Variants of a minibinder against a DUF3768 domain-containing protein

The target is a DUF3768 domain-containing protein from Alphaproteobacteria.

Target sequence: MTNYKEQNTNILQSQIIVALNDRLRKYGVGGRIVMTQGIAALQQSVIHDIVQAIRSFNSFTEENDPHAEHDFGFVQIGQHSVFWKIDYYDESLSMHSPDKADPNVTVRVMTIMLADEY

Starting binder sequence: RRRGRRSPREQFDEEFDDLFARVVRQIYGETDDDPESTIAPFQDPEDRAYLRELIRMQKNGEPLDLDRDDYFRLMKMVVKVGQRRRAQ

Predicted complex (target, then binder):
Amino acid sequence: MTNYKEQNTNILQSQIIVALNDRLRKYGVGGRIVMTQGIAALQQSVIHDIVQAIRSFNSFTEENDPHAEHDFGFVQIGQHSVFWKIDYYDESLSMHSPDKADPNVTVRVMTIMLADEY
Amino acid sequence: RRRGRRSPREQFDEEFDDLFARVVRQIYGETDDDPESTIAPFQDPEDRAYLRELIRMQKNGEPLDLDRDDYFRLMKMVVKVGQRRRAQ
């Protein structure tokens, strides 16, 4: 049960998180993008296709994005099943971010990996 | 939604989406389907045990506080089913 002010605050914070995550995923800004060894070993054209599919990903649903944050997903490129996820660290990279809606205290890291590497 | 023939990639994506949605609805009690029909495609014993535990928790009224890693685990499980189906 939420009152109107709490509901609006939660919506705004969620919209901020989505915007920051989408900016990193779509444009590579506001965080770091890393690839696992399995991704890095693929042919460059396949890596390009994977990155483009992640950038253009638009299939978020209530089931695959239950917190509506756009912070993880799945794409299939040829025979490769690829996961991506965004993690939120504190400034020292040792703990979870104290506030993932605040880029001043959050280090965002998007990791691209093969499904069998997770 | 999609009509006509689909590429192997599009078919894999549709099968993934369908199974994943069915699993999520089952573990949150949002379906009347028999739980065993939802579990049946999963061959890995650890995956089956995990699904049974989540369904048991939901049926007993225990809170399901699934985090992102739990959902990512569920996604990995569904991918394994799809990969096995294509290998056959």

All structures and binding effects described here, however plausible, are computed predictions rather than measurements.

1. Suppose Phe20→His is introduced into helix 1 of the starting binder, the first template. What happens to binding?

Result: It probably weakens greatly. The binder's Phe20 rests against target Glu63 and Asn64, whereas the histidine candidate cannot be placed reliably on the target. A smaller, more polar ring may be unable to supply the same packing. The template stays unchanged.

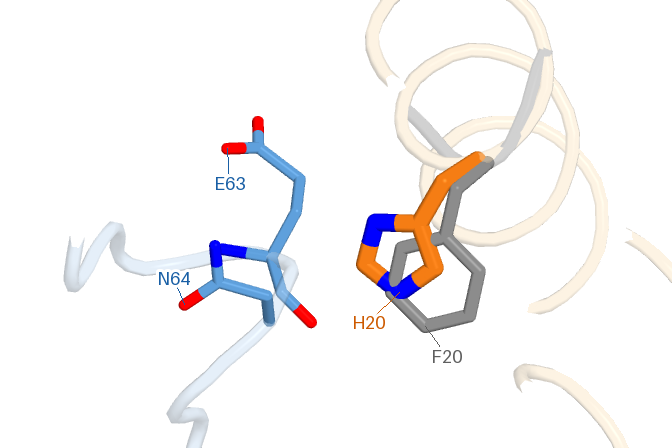
Phe20→His is overlaid on the template's pose, with the old side chain in gray, the new one in orange, and target Glu63 and Asn64 in blue. Throughout, dashed lines are the polar contacts of just the one model drawn; the text follows the consensus of the predictions, so the two can differ.

2. Would Arg9→Phe in helix 1, with Phe72→Asp and Lys76→Arg in helix 4, disrupt binding?

Result: Yes, predicted binding is severely disrupted. In the template, Arg9 touches target Gln76, the binder's Phe72 meets target Phe72, Phe83 and Tyr118, and Lys76 contacts the last two of these. The candidate has no dependable bound structure and is dropped, though this comparison alone cannot blame any one mutation.

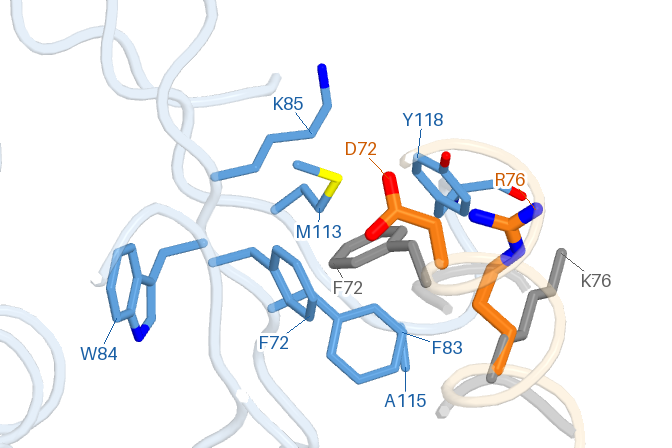
Phe72→Asp and Lys76→Arg are overlaid on the template's pose near target Phe72, Phe83 and Tyr118.

3. Determine whether binding rises after Phe72→Asp alone.

Result: No, it is predicted to fall steeply, so the template stands. A short, charged side chain replaces the ring that lay against target Phe72, Phe83 and Tyr118, and no convincing complex emerges. Burying a carboxylate among aromatic rings is probably costly, which could also account for the previous result.

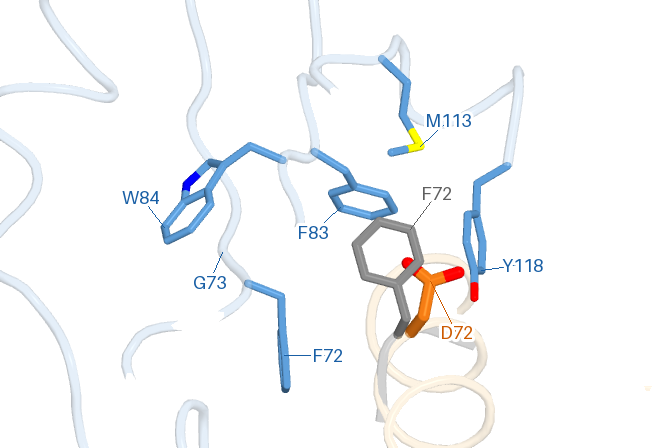
Phe72→Asp is overlaid on the template's pose among target Phe72, Phe83 and Tyr118.

4. Suppose Arg9→Thr is introduced into helix 1. How does binding respond?

Result: It likely improves greatly. Threonine keeps the contact with target Gln76 and adds a hydrogen bond to the backbone of target Gly78, suggesting that a smaller polar group fits this loop better than arginine. Elsewhere, binder Arg25 now touches target Glu63, and binder Arg68 gains a hydrogen bond to the target's Asp71 backbone and packing against its Lys85. This candidate becomes the template.

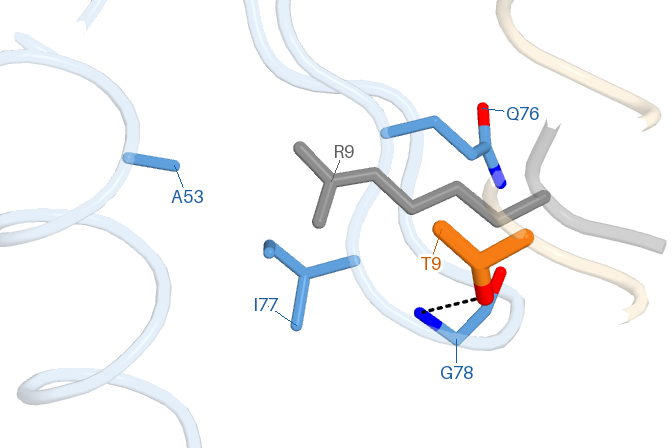
Arg9→Thr is shown with target Gln76, Ile77 and Gly78.

5. Would Tyr28→Arg in helix 1 disrupt binding to the target?

Result: No, modelled binding looks undisturbed. Tyrosine has no lasting contact with the target, while arginine reaches the backbone of target Glu62. This hydrogen bond at the rim may be worth little more than the bonds to water it replaces. The template keeps Tyr28.

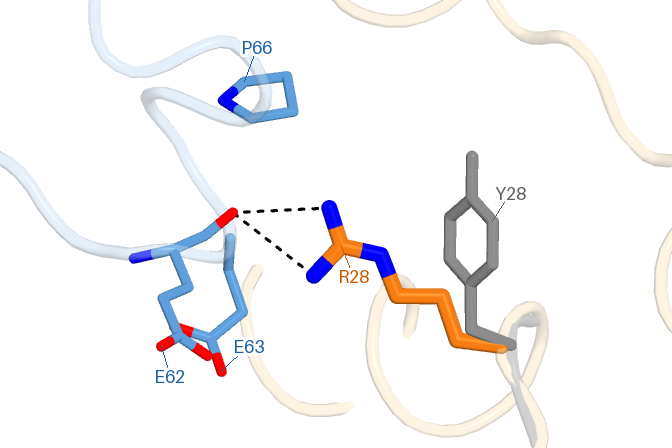
Tyr28→Arg is shown with target Glu62, Glu63 and Pro66.

6. Determine whether binding rises after Met75→His in helix 4.

Result: No, computed binding falls sharply. Methionine lies against target Phe72 and Phe83, and with histidine the binder's placement becomes uncertain. These rings seem to suit a flexible, nonpolar chain better than a rigid, polar one. Met75 stays.

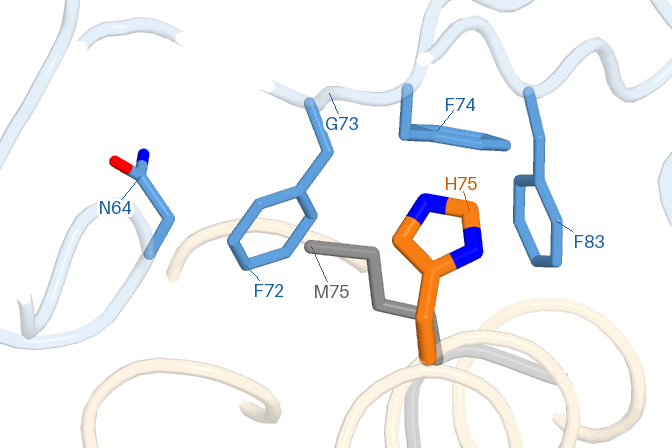
Met75→His is overlaid on the template's pose near target Phe72, Phe74 and Phe83.

7. Suppose helix 1 receives Val24→Tyr. What happens to binding?

Result: It probably becomes much weaker. The compact valine sits against target Glu63, and the tyrosine candidate yields no trustworthy complex. There may be too little room beside this target loop for a large ring, and Val24 is retained.

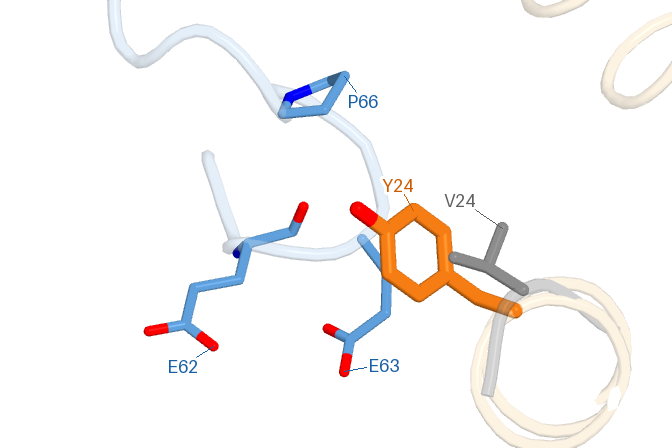
Val24→Tyr is overlaid on the template's pose near target Glu62, Glu63 and Pro66.

8. Would Phe20→Tyr in helix 1 disrupt binding?

Result: Yes, predicted binding weakens. In the current template Phe20 touches target Asn64, and tyrosine touches both Glu63 and Asn64, so the contacts do not explain the decline. One possibility is that the added hydroxyl sheds water without finding a bonding partner. Phe20 stays.

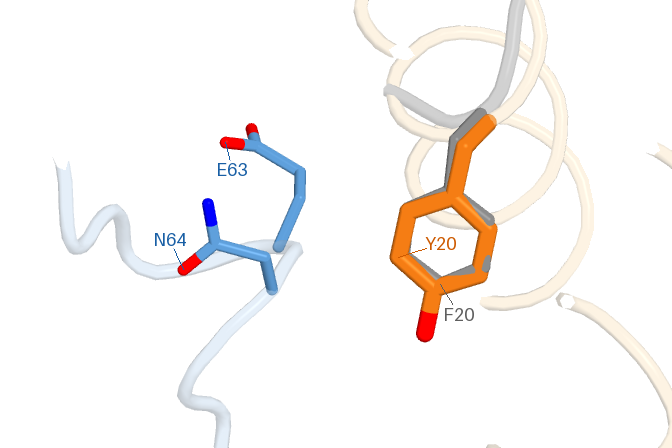
Phe20→Tyr is shown with target Glu63 and Asn64.

9. Determine whether binding rises after Asp13→Glu in helix 1.

Result: Yes, it is predicted to rise. Aspartate only grazes target Phe74 and Gln76, whereas glutamate lies against Gln76 and hydrogen-bonds to its backbone. The charge is the same, so the extra methylene probably helps by extending the reach to this strand. Binder Val79 also gains packing with target Phe83 and Ala115. Glu13 joins Thr9 in the template.

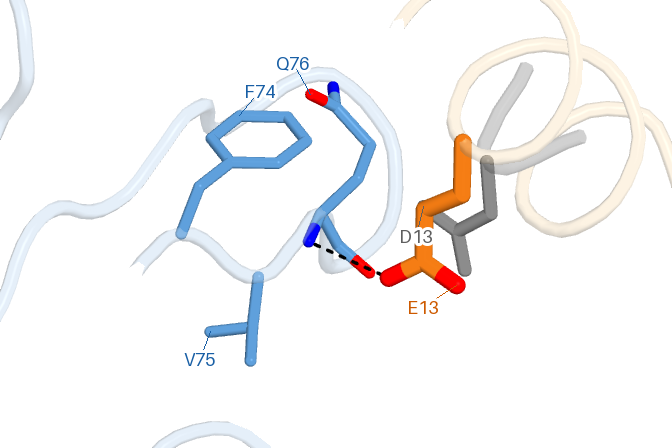
Asp13→Glu is shown with target Phe74, Val75 and Gln76.

10. Suppose Thr9→Asp in helix 1 is combined with Phe72→Met and Arg86→Leu in helix 4. What happens to binding?

Result: It likely improves. Asp9 keeps threonine's contacts with target Gln76 and Gly78 and adds Ile77. Met72, nonpolar like the ring it replaces, covers the same target residues: Phe72, Phe83, Lys85 and Tyr118. Leu86 gives up arginine's hydrogen bond to the target's Gly78 backbone and only brushes its Gln76 and Gln79. Elsewhere, binder Gln83 gains hydrogen bonds to target Gln79 and Ser81, and packing against target Glu63 is gained by binder Phe20 and lost by Arg25. No single mutation can be credited, and all three enter the template.

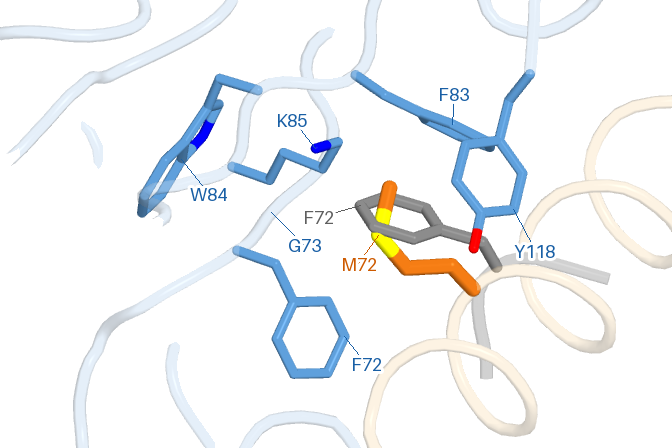
Phe72→Met is shown with target Phe72, Phe83, Lys85 and Tyr118.

11. Would Asp9→Asn in helix 1 disrupt binding?

Result: No, binding appears undisturbed in the prediction. The neutral amide still touches target Gln76 and Ile77 and hydrogen-bonds to the Gly78 backbone, which suggests that negative charge is unnecessary here. The template keeps Asp9.

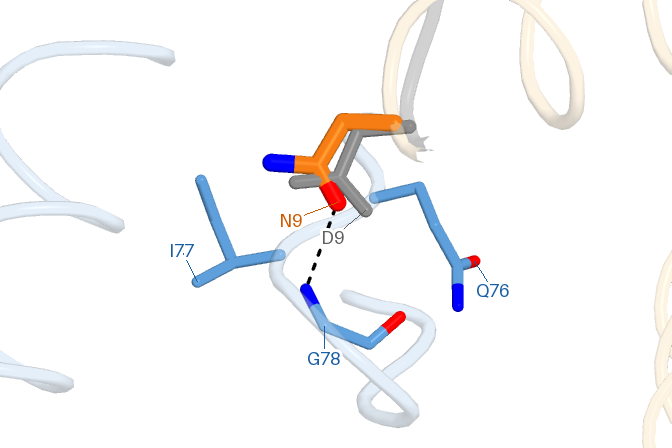
Asp9→Asn is shown with target Gln76, Ile77 and Gly78.

12. Determine whether binding rises after Phe16→Leu in helix 1 together with Asp69→Thr and Leu86→Val in helix 4.

Result: No, it is expected to fall. Leu16 still meets target Phe74, though without an aromatic ring. Thr69 loses aspartate's hydrogen bond to target Tyr118, and Val86 loses leucine's faint contact with target Gln76 and Gln79. Binder Met75 also loses its packing with target Phe72, as does binder Val79 with target Ser81 and Ala115. The cost cannot be divided among the mutations, and none is kept.

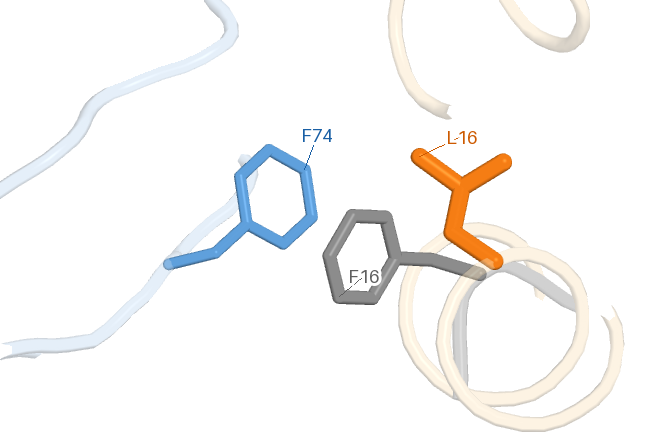
Phe16→Leu is shown with target Phe74.

13. Suppose Leu66→Asn is introduced into a binder loop. How does binding respond?

Result: It probably changes very little. Leucine skims target His67, while the asparagine candidate makes a backbone hydrogen bond with it. As at binder position 28, an extra peripheral bond seems to bring no net benefit, and Leu66 remains.

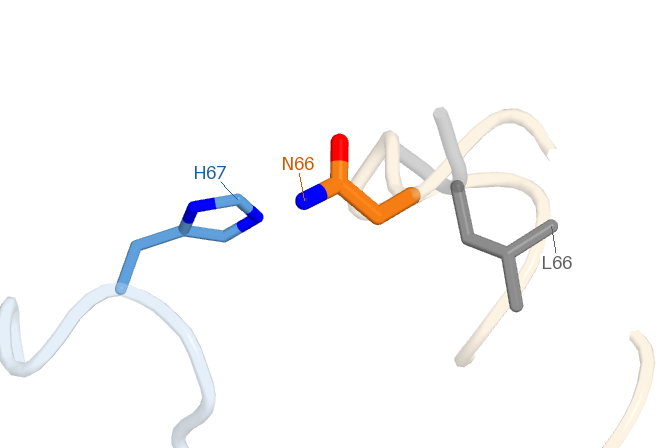
Leu66→Asn is shown with target His67.

14. Would Arg73→His in helix 4 disrupt binding?

Result: No, computed binding is about the same. Both side chains make only glancing contact with target Tyr118, so the change in length and charge probably has little to act on. The template keeps Arg73.

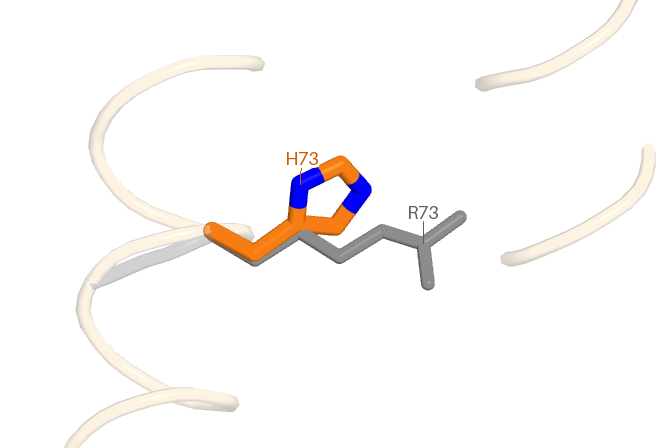
Arg73→His is shown with no target residue near enough to draw.

15. Determine whether binding rises after Met75→Trp in helix 4.

Result: No, predicted binding drops steeply. Methionine fits against target Phe72 and Phe83, but tryptophan leaves the binder without a reliable placement. Taken with histidine, this suggests that the site needs a slim, flexible side chain and that hydrophobicity alone is insufficient. Met75 stays.

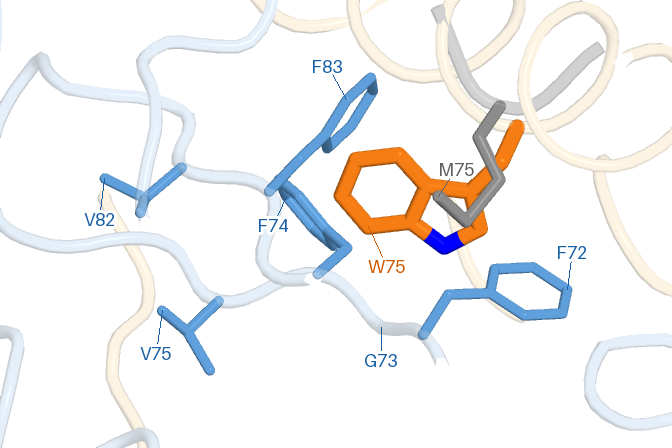
Met75→Trp is overlaid on the template's pose near target Phe72, Phe74 and Phe83.

16. Suppose helix 1 receives Asp9→Gln. What happens to binding?

Result: Little change is expected. Although longer, glutamine preserves the packing with target Gln76 and Ile77 and the hydrogen bond to the Gly78 backbone. Several polar side chains apparently serve this role, and Asp9 is retained.

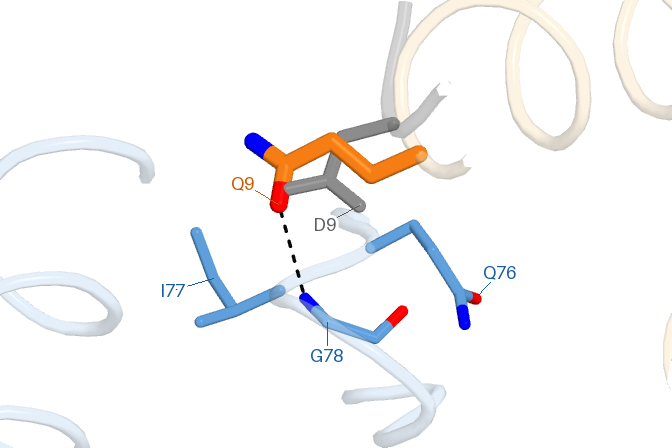
Asp9→Gln is shown with target Gln76, Ile77 and Gly78.

17. Would Phe20→Ala in helix 1 disrupt binding?

Result: Yes, modelled binding is badly disrupted. Alanine removes the ring that covers target Glu63 and Asn64, and no credible complex is found. Since histidine and tyrosine also do worse, the position seems to need both bulk and a wholly nonpolar side chain. The template keeps Phe20.

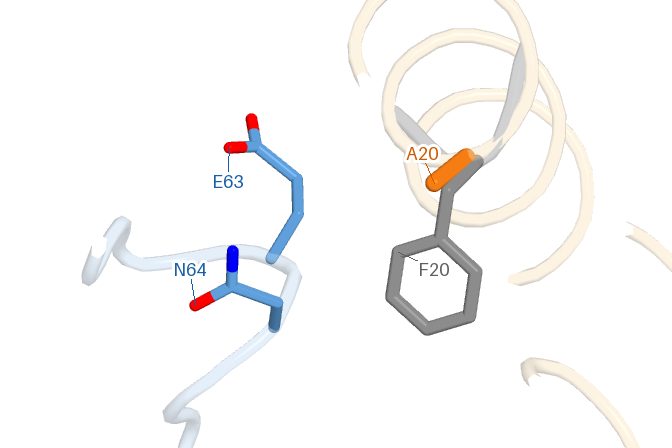
Phe20→Ala is overlaid on the template's pose beside target Glu63 and Asn64.

18. Determine whether binding rises after Gln83→Phe in helix 4.

Result: No, it is predicted to fall. Glutamine hydrogen-bonds to target Ser81 and the backbone of target Gln79. A phenyl ring can form neither bond and finds no stable contact in exchange, which probably explains the loss. Gln83 stays.

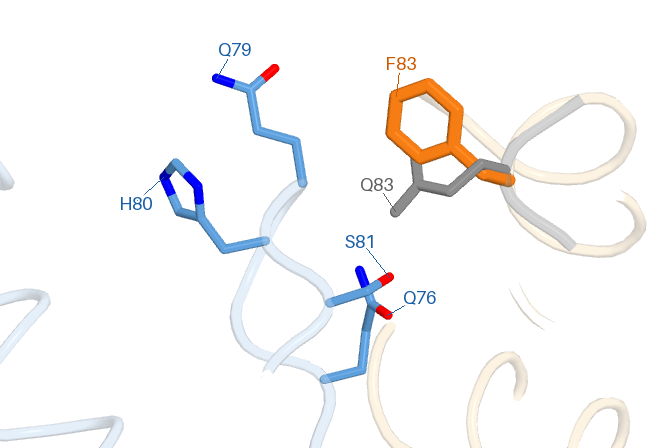
Gln83→Phe is shown with target Gln76, Gln79, His80 and Ser81.

19. Would Lys76→Arg alone, in helix 4, disrupt binding?

Result: No, predicted binding holds about level. Arginine still lies against target Phe83 but lacks lysine's hydrogen bond to the backbone of target Tyr118. That bond appears dispensable when a long, positively charged side chain remains. The template keeps Lys76.

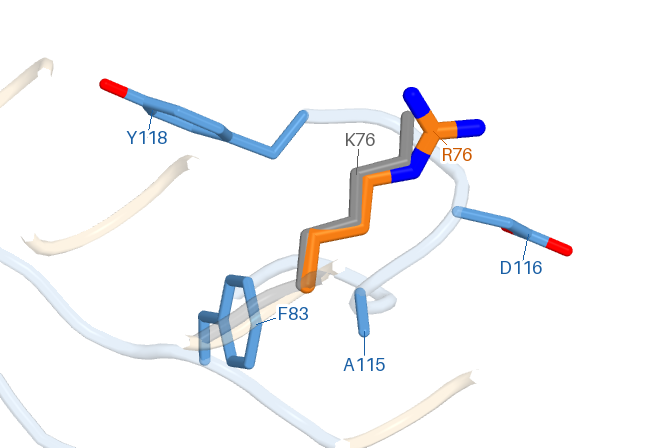
Lys76→Arg is shown with target Phe83, Ala115, Asp116 and Tyr118.

The best design overall is candidate 10, which is predicted to bind far better than the starting binder and has a confidently modelled interface. Relative to the start, it carries Arg9→Asp, Asp13→Glu, Phe72→Met and Arg86→Leu.

Final binder sequence: RRRGRRSPDEQFEEEFDDLFARVVRQIYGETDDDPESTIAPFQDPEDRAYLRELIRMQKNGEPLDLDRDDYMRLMKMVVKVGQRRLAQ

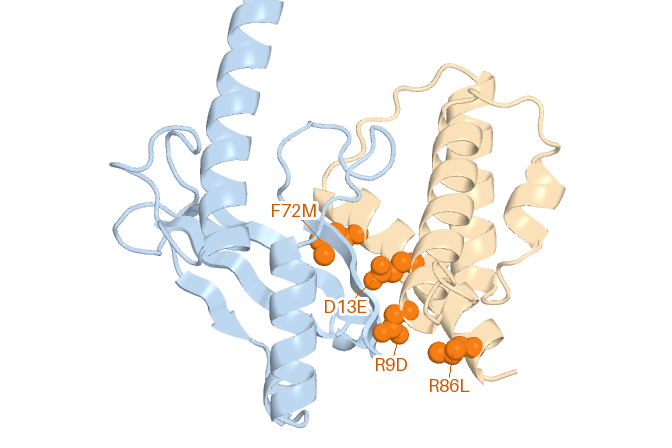
The final complex is shown with the target in pale blue, the binder in pale orange, and the side chains that differ from the start as orange spheres.

The predictions favor a binder that covers the target's aromatic strand residues, Phe72, Phe74 and Phe83, with largely nonpolar side chains from helices 1 and 4. In the final binder these are Phe12, Phe16, Tyr71, Met72, Met75 and Val79. Position 72 accepts phenylalanine or methionine, while 75 favors methionine over either ring tried. Against the target's Glu63 and Asn64 loop, the preferred binder residues are phenylalanine at 20 and a compact valine at 24.

Around this core, the predictions favor polar groups that reach the target's backbone: Asp, Asn, Gln or Thr at binder position 9 for target Gly78, glutamate at 13 for target Gln76, and glutamine at 83 for target Gln79, with a further bond to Ser81. The final model also has salt bridges from binder Arg68 to target Asp71 and Asp87 and from binder Arg25 to target Glu63, plus a hydrogen bond from binder Asp69 to target Tyr118, though none of these is tested alone. The mutations tried singly at binder positions 28, 66, 73 and 76 make little difference. The choices to avoid in the binder, by these predictions, are arginine at 9, a smaller or more polar residue at 20, bulky rings at 24 or 75, aspartate at 72 and phenylalanine at 83.